# Fitting a helical minibinder to a cytoplasmic protein

This site on a cytoplasmic protein poses a problem of mixed chemistry. Arginines and acidic residues lie among nonpolar side chains, near a glycine-rich loop with exposed backbone. A binder has to cover the greasy parts without leaving buried polar groups short of partners.

The target sequence: MTTYIALLRGINVGGKNVIKMVDLKKVFEAMGLSDVQTYIQSGNVLFKSNEQEESLRNRLEHQIEATFGFSVTVVLRTSAELQQLISDYPFSEEETAAAAEGSDFESQYVALLTHEPLKEKIVSLDTYANTNNQFQIIGRDVFLLLHQSIRNSQLANNLYKLGVPATMRNWKTISKIAALAKTKET

The starting design, a minibinder of 67 residues in three helices: EESPEERAFRLAERYAEEFRRIISSSDSPEEKESELELLYLALESQLSDPVDEEAFDKIMEALIAQL

Modelled complex:
Amino acid sequence: MTTYIALLRGINVGGKNVIKMVDLKKVFEAMGLSDVQTYIQSGNVLFKSNEQEESLRNRLEHQIEATFGFSVTVVLRTSAELQQLISDYPFSEEETAAAAEGSDFESQYVALLTHEPLKEKIVSLDTYANTNNQFQIIGRDVFLLLHQSIRNSQLANNLYKLGVPATMRNWKTISKIAALAKTKET
Amino acid sequence: EESPEERAFRLAERYAEEFRRIISSSDSPEEKESELELLYLALESQLSDPVDEEAFDKIMEALIAQL
Repeated sequence: MTTYIALLRGINVGGKNVIKMVDLKKVFEAMGLSDVQTYIQSGNVLFKSNEQEESLRNRLEHQIEATFGFSVTVVLRTSAELQQLISDYPFSEEETAAAAEGSDFESQYVALLTHEPLKEKIVSLDTYANTNNQFQIIGRDVFLLLHQSIRNSQLANNLYKLGVPATMRNWKTISKIAALAKTKET
Repeated sequence: EESPEERAFRLAERYAEEFRRIISSSDSPEEKESELELLYLALESQLSDPVDEEAFDKIMEALIAQL
């Protein structure tokens, strides 16, 4: 049994795509997924399965749409993948401290992609990067370090141009999910 | 001094204001989806407590439902 985390994109945002966590949990349980636990309203669901990622993602997206009436992008990671993501964090303590200095906004984000983006898309994205808007891609994970609100970041606003389905979380949220996933392995 | 509940309400009001602007724009559906995601993340990051996140979401949902 593999511990998976499903990260839903864009639910409970703007009064549209409303999904109650109790109902989301019921959907996962009805699909035969075990040990189901939701975390916060952005739609992070921990569960256990022996199913392969792509098949599971497609099944989840289909069942969520059938149940709630709208399409939701689902990104999947295993607990092992999240532990590796934490371990692979590419920015130094000095860089993260500089980005956070004197600011009320969160500076550290991760975009989790369903697949690795094409190299040409990464090169194009680099045109939006600068010392105050940095990114690094490791596999399917895009790490952002921002010296401004993500709402105002040209880099973040153009991430969709990578052309791969994705969802984004701040570093605090990803760290908490990774910790929760680890407790399910013991 | 602003209470966690006052902060959640203020941020939810800001979200509702920006939501109307984004939805009414001429941007493509894909662009709007990205803009709303980033808007949510930006305002969520200003909450100081995980419980505040739940309050923010509930107030935001109520305000948007009135639109």

Every structure and binding effect described here is computed, not measured. Each mutant is built on the best design so far and compared with it.

## I22L/E31F/E44D

Problem: What happens when binder helix 1 swaps isoleucine for leucine, while helix 2 gains a ring and a shorter acid?

Solution: Predicted affinity falls sharply. Binder Glu31 had packed against and hydrogen-bonded to target Tyr160, and phenylalanine cannot supply that bond. Binder Glu44 only grazed target Ile40 and Asn170, and Ile22 had no lasting contact. The mutant has no reliable placement on the target, so the cause stays open.

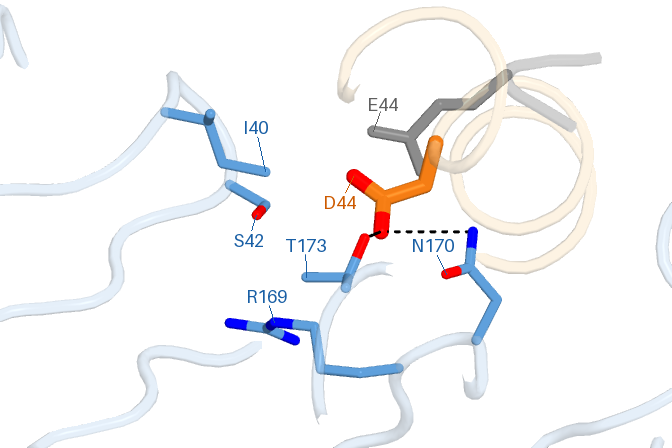
E44D near target Ile40, Ser42, Arg169, Asn170 and Thr173, with the old side chain gray, the new one orange and target residues blue. Dashes in these pictures mark polar contacts in a single prediction; a bond that most other predictions lack is treated as absent in the text.

## Y15W/L38T/L41R

Problem: How does the binder fare with a larger ring in helix 1 and two polar replacements for leucine in helix 2?

Solution: It ranks about the same, and the starting design stays. Binder Trp15 loses tyrosine's hold on target Val13 and Gly14. Binder Thr38 gives up target Met168 but hydrogen-bonds to Asn157. Binder Arg41 lays its long chain against target Tyr109, Ile150 and Met168, although its charge comes close to the equally positive Arg169. Gains and losses may cancel.

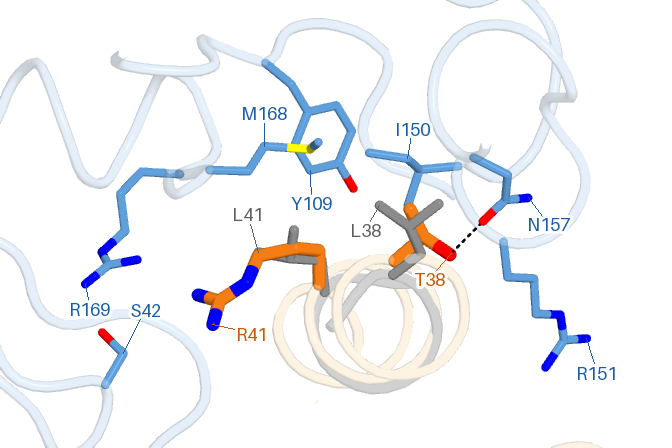
L38T and L41R with target Tyr109, Ile150, Asn157, Met168 and Arg169.

## R21E/L39Y/I64T

Problem: What comes of a charge reversal, a new ring and a smaller side chain, one in each helix?

Solution: The combination is computed to be unfavorable. Binder position 21 has no steady contact either way, and Tyr39 rests on target Arg151 as leucine did. Binder Thr64 keeps target Gly15 but loses Gly14. Binder Glu44 gains a hydrogen bond to target Ser42, but binder Glu37 loses its bond to the target's Met168 backbone, which may matter more.

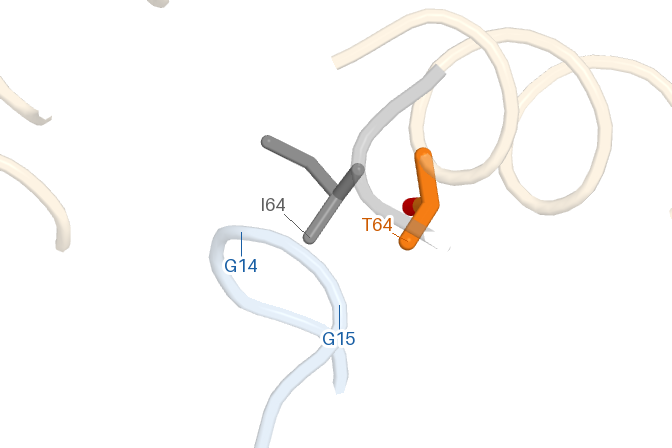
I64T beside target Gly14 and Gly15.

## F19L/E30P/E37M

Problem: Can leucine replace a phenylalanine in helix 1 while proline and methionine replace two acids in helix 2?

Solution: This mutant is less likely to bind, by the model, and finds no dependable pose. Binder Glu37 had formed a salt bridge with target Arg9 and a hydrogen bond to the Met168 backbone; methionine is suited to neither. The other mutations alter packing on target Gly14 and Tyr160, and proline may also disturb the helix.

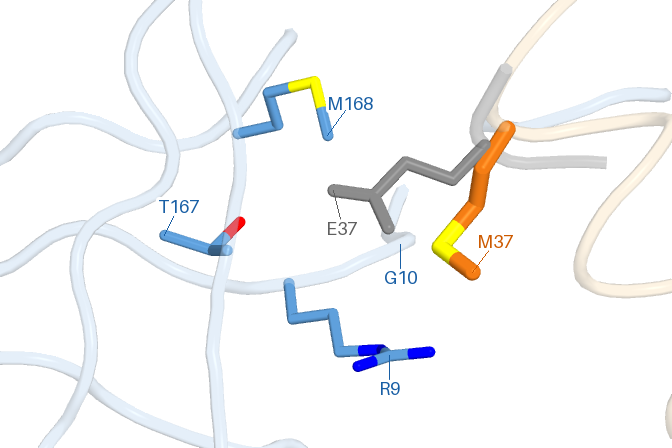
E37M with target Arg9, Gly10, Thr167 and Met168.

## E37W/S45N

Problem: What do tryptophan and asparagine do in helix 2?

Solution: They are predicted to impair binding severely, leaving the pose uncertain. Binder Trp37 puts a bulky neutral ring where an acid paired with target Arg9. Binder Asn45 enlarges a serine that sat against target Glu106. Lost charge pairing and crowding are both plausible causes.

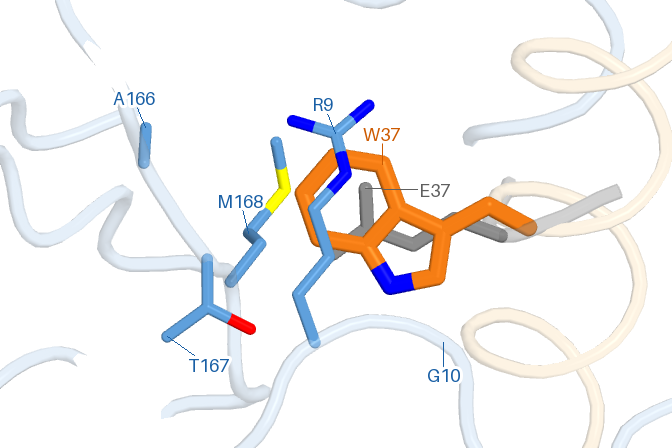
E37W with target Arg9, Gly10, Ala166, Thr167 and Met168.

## E37Y/L41F/D57L

Problem: How do two rings in helix 2 and a leucine in helix 3 compare?

Solution: The mutant ranks far lower, with no trustworthy pose. Binder Tyr37 has a hydroxyl but no charge to offer target Arg9. The other mutations replace binder Leu41, which lay on target Met168, and Asp57, which touched target Gln41. Each replacement of binder Glu37 has now accompanied a decline, suggesting that the acid matters, though none was tested alone.

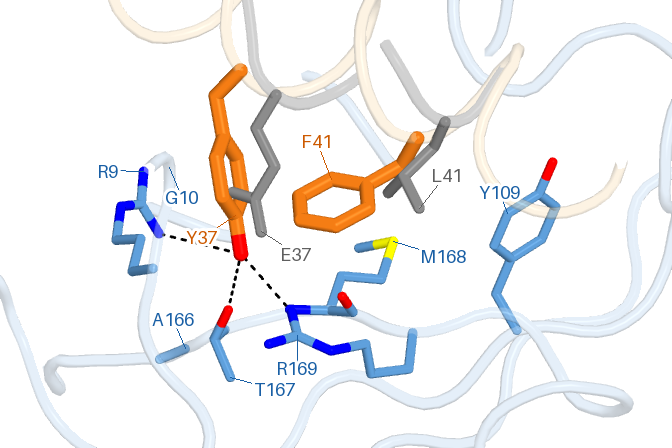
E37Y and L41F with target Arg9, Tyr109, Met168 and Arg169.

## E30L/E31S/L41I

Problem: What if helix 2 sheds two neighboring acids and trades a leucine for its isomer?

Solution: Predicted affinity falls. Binder Glu30 and Glu31 both leaned on target Tyr160, and serine has much less reach. Binder Ile41 branches nearer the backbone than leucine, which could spoil the fit against target Met168. With no credible pose, these remain guesses.

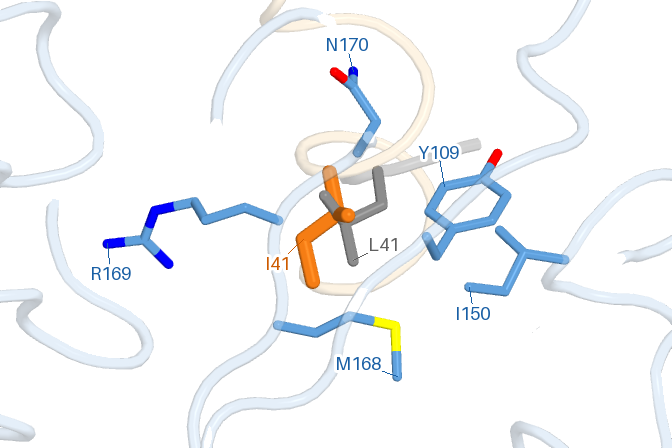
L41I with target Tyr109, Ile150, Met168, Arg169 and Asn170.

## E31K/I64L

Problem: What follows from a charge reversal in helix 2 and an isomer swap in helix 3?

Solution: Predicted binding is essentially unchanged, so the starting design remains the reference. Binder Lys31 loses the hydrogen bond to target Tyr160 but still packs against it, suggesting that this bond is dispensable. Binder Leu64 touches target Lys16 in place of Gly14 and Gly15.

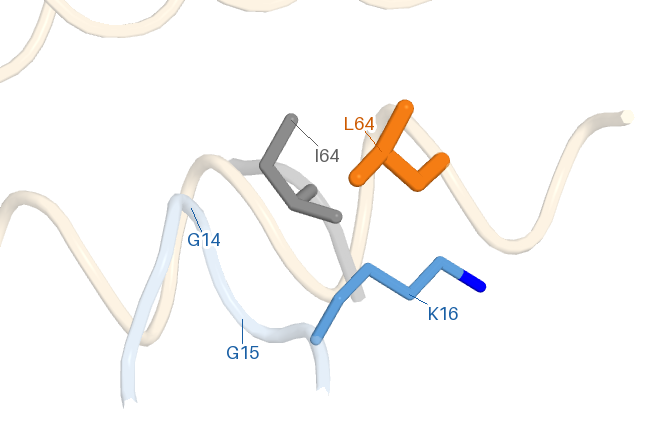
I64L beside target Gly14, Gly15 and Lys16.

## R21Y/E33M

Problem: How does the design respond when tyrosine and methionine replace charged residues in helices 1 and 2?

Solution: It ranks lower. Binder Tyr21 stays clear of the target, while Met33 leaves target Arg9 and merely brushes Val13 and Asn17. The whole binder shifts, gaining contact with target Gln41 while its Glu37 and Leu38 both release target Met168. That looks like a poor exchange.

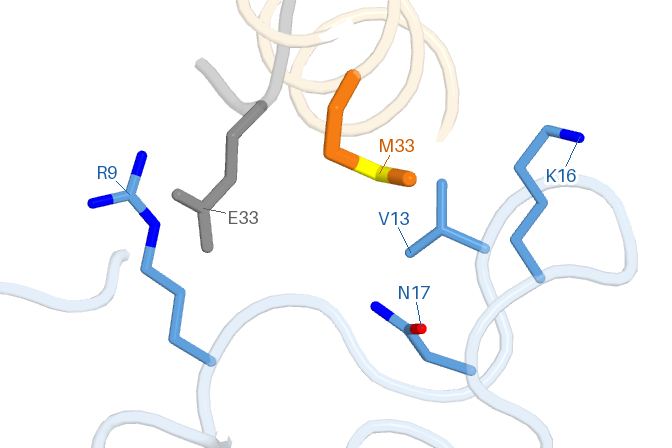
E33M with target Arg9, Val13, Lys16 and Asn17.

## A42E/S48Q

Problem: What is the effect of lengthening two small side chains of helix 2 into an acid and an amide?

Solution: Predicted affinity rises, and this becomes the best design so far. Binder Ala42 simply touched target Arg151. Glutamate adds a salt bridge to it, a hydrogen bond to target Ser149 and packing on Phe105. Binder Gln48 makes no steady contact here, so Glu42 is the likelier contributor, although the pair was not separated.

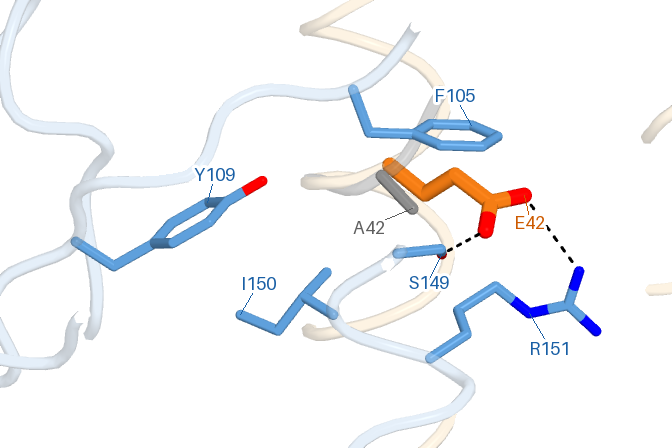
A42E with target Phe105, Tyr109, Ser149, Ile150 and Arg151.

## E18I/S34Q/M60Y

Problem: With A42E/S48Q in place, what do isoleucine, glutamine and tyrosine bring, one per helix?

Solution: The trio is computed to be favorable and is carried forward. Binder Ile18 trades a salt bridge with target Arg151 for packing, perhaps affordable now that binder Glu42 pairs with that charge. Binder Gln34 reaches farther than serine, settling on target Asn157 and Tyr160 and hydrogen-bonding to the latter's backbone. Binder Tyr60 has less contact with target Gly14 than methionine had, while binder Tyr40 gains a hydrogen bond to that glycine's backbone.

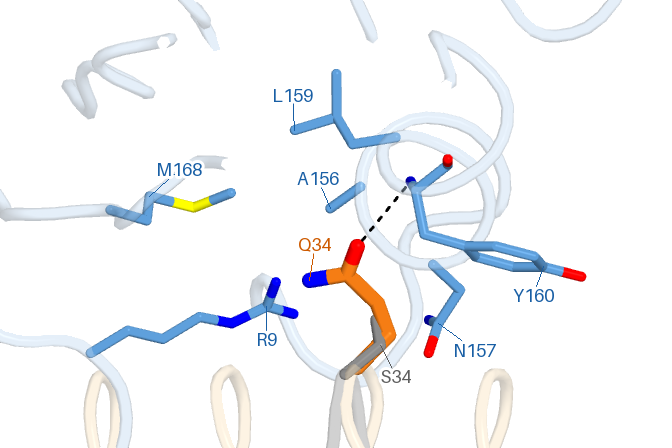
S34Q with target Arg9, Ala156, Asn157, Leu159, Tyr160 and Met168.

## A8V/L41F

Problem: How does extra nonpolar bulk in helices 1 and 2 affect the design?

Solution: The mutant is much less likely to bind, by the model. Binder Leu41 had nestled among target Tyr109, Met168 and Arg169, whereas phenylalanine keeps only Met168. Binder Ser45 also loses a hydrogen bond to target Asn170. The rigid ring probably fits poorly, though binder Val8, away from the interface, could affect the fold.

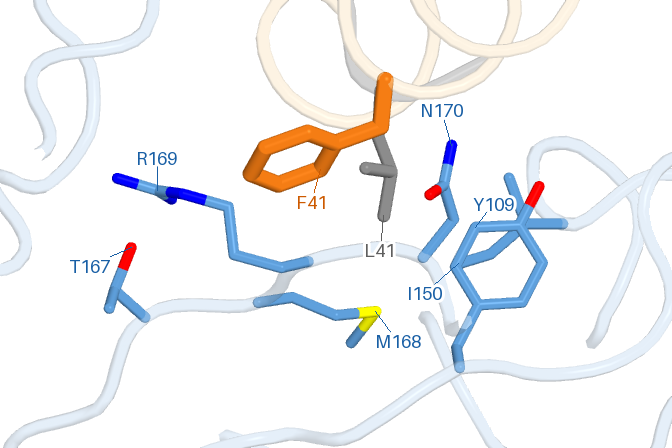
L41F with target Tyr109, Ile150, Thr167, Met168, Arg169 and Asn170.

## S45A/I64L

Problem: What happens when helix 2 loses a hydroxyl and helix 3 swaps isoleucine for leucine?

Solution: The pair is predicted to improve binding, and both mutations are kept. Binder Ala45 exchanges serine's hydrogen bond to target Asn170 for packing and stays against Glu106, while binder Leu64 withdraws from target Gly14. Elsewhere, binder Arg10 and Arg14 form salt bridges with target Asp104, and Arg14 no longer crowds the like charge of target Arg151. Small, helix-friendly alanine may allow this better seating.

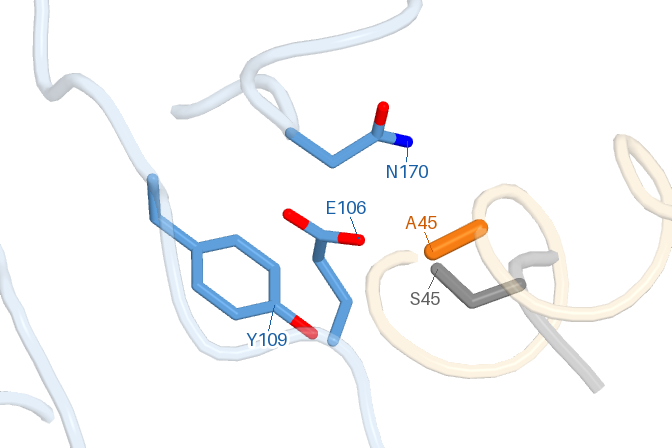
S45A with target Glu106, Tyr109 and Asn170.

## E33I/Y40L

Problem: How do aliphatic replacements for an acid and a tyrosine in helix 2 perform?

Solution: Predicted affinity drops steeply. Binder Tyr40 covered target Val13 and Gly14 and hydrogen-bonded to the Gly14 backbone; leucine retains only Val13. Binder Ile33 skims target Val13 and Lys16, where glutamate had no steady contact. Losing tyrosine's grip on the loop is a likely cause, but binder Glu33 may matter too, since its earlier replacement also came with a decline.

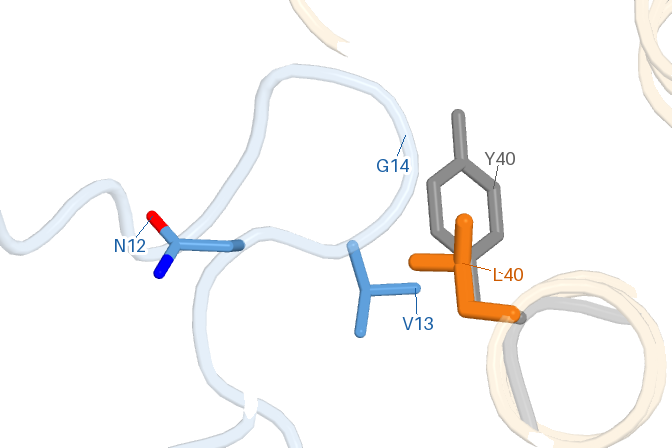
Y40L beside target Asn12, Val13 and Gly14.

## L38F/L41F

Problem: What if two leucines on one face of helix 2 become phenylalanines?

Solution: The result is computed to be strongly unfavorable. Binder Phe38 keeps target Ile150 and Arg151 and adds Ala156 and Asn157, but binder Phe41 again loses target Tyr109 and Arg169. Binder Arg10 also parts from target Asp104, and binder Gln48 from target Asn170. Every mutant containing L41F has ranked far lower, which points to that ring without clearing Phe38.

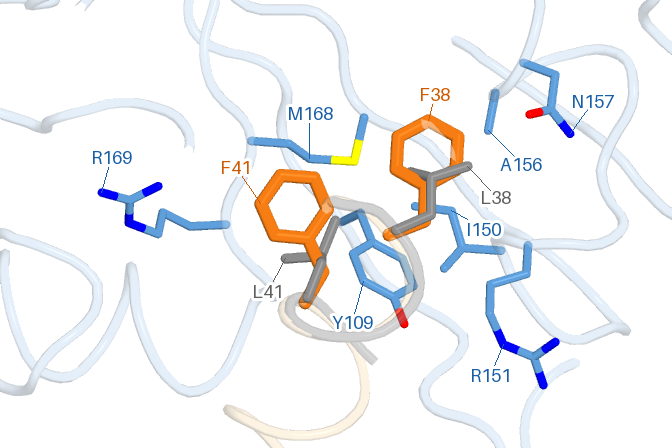
L38F and L41F with target Tyr109, Ile150, Arg151, Asn157, Met168 and Arg169.

## What the target wants

The best design overall carries E18I/S34Q/A42E/S45A/S48Q/M60Y/I64L. It ranks far higher than the start, and its interface is predicted with confidence.

Its sequence: EESPEERAFRLAERYAEIFRRIISSSDSPEEKEQELELLYLELEAQLQDPVDEEAFDKIYEALLAQL

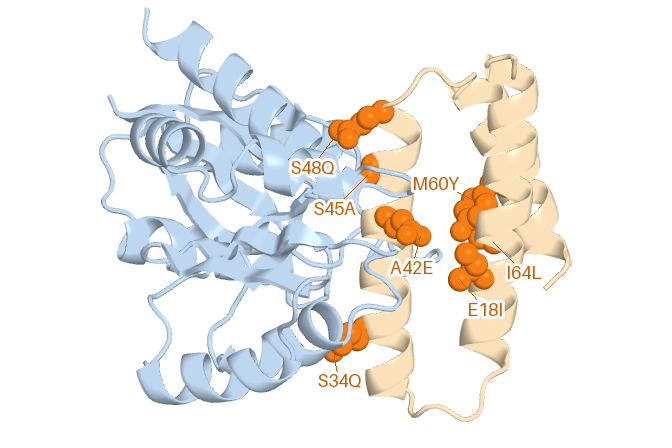
The final complex, with the target pale blue, the binder pale orange and side chains that differ from the start as orange spheres.

The predictions favor an interface carried by binder helix 2, with acids at positions 37 and 42 facing target Arg9 and Arg151. Between them, binder Leu38 packs on target Ile150 and Arg151, Leu41 fits among target Tyr109, Met168 and Arg169, and Tyr40 offers a ring and a hydrogen bond to the target's Val13–Gly14 loop.

Around this center, the favored binder has glutamine at 34 to reach target Asn157 and a small residue at 45 against target Glu106 and Asn170. Binder Glu44 and Gln48 hydrogen-bond to target Thr173, and binder Asp49 pairs with target Lys172. From helix 1, Arg10 and Arg14 meet target Asp104.

The predictions argue against removing the acid at binder position 37, placing phenylalanine at 41, or making 33 nonpolar and trimming Tyr40. Since mutations always came in groups, these preferences are inferences, best supported where the same pattern recurs.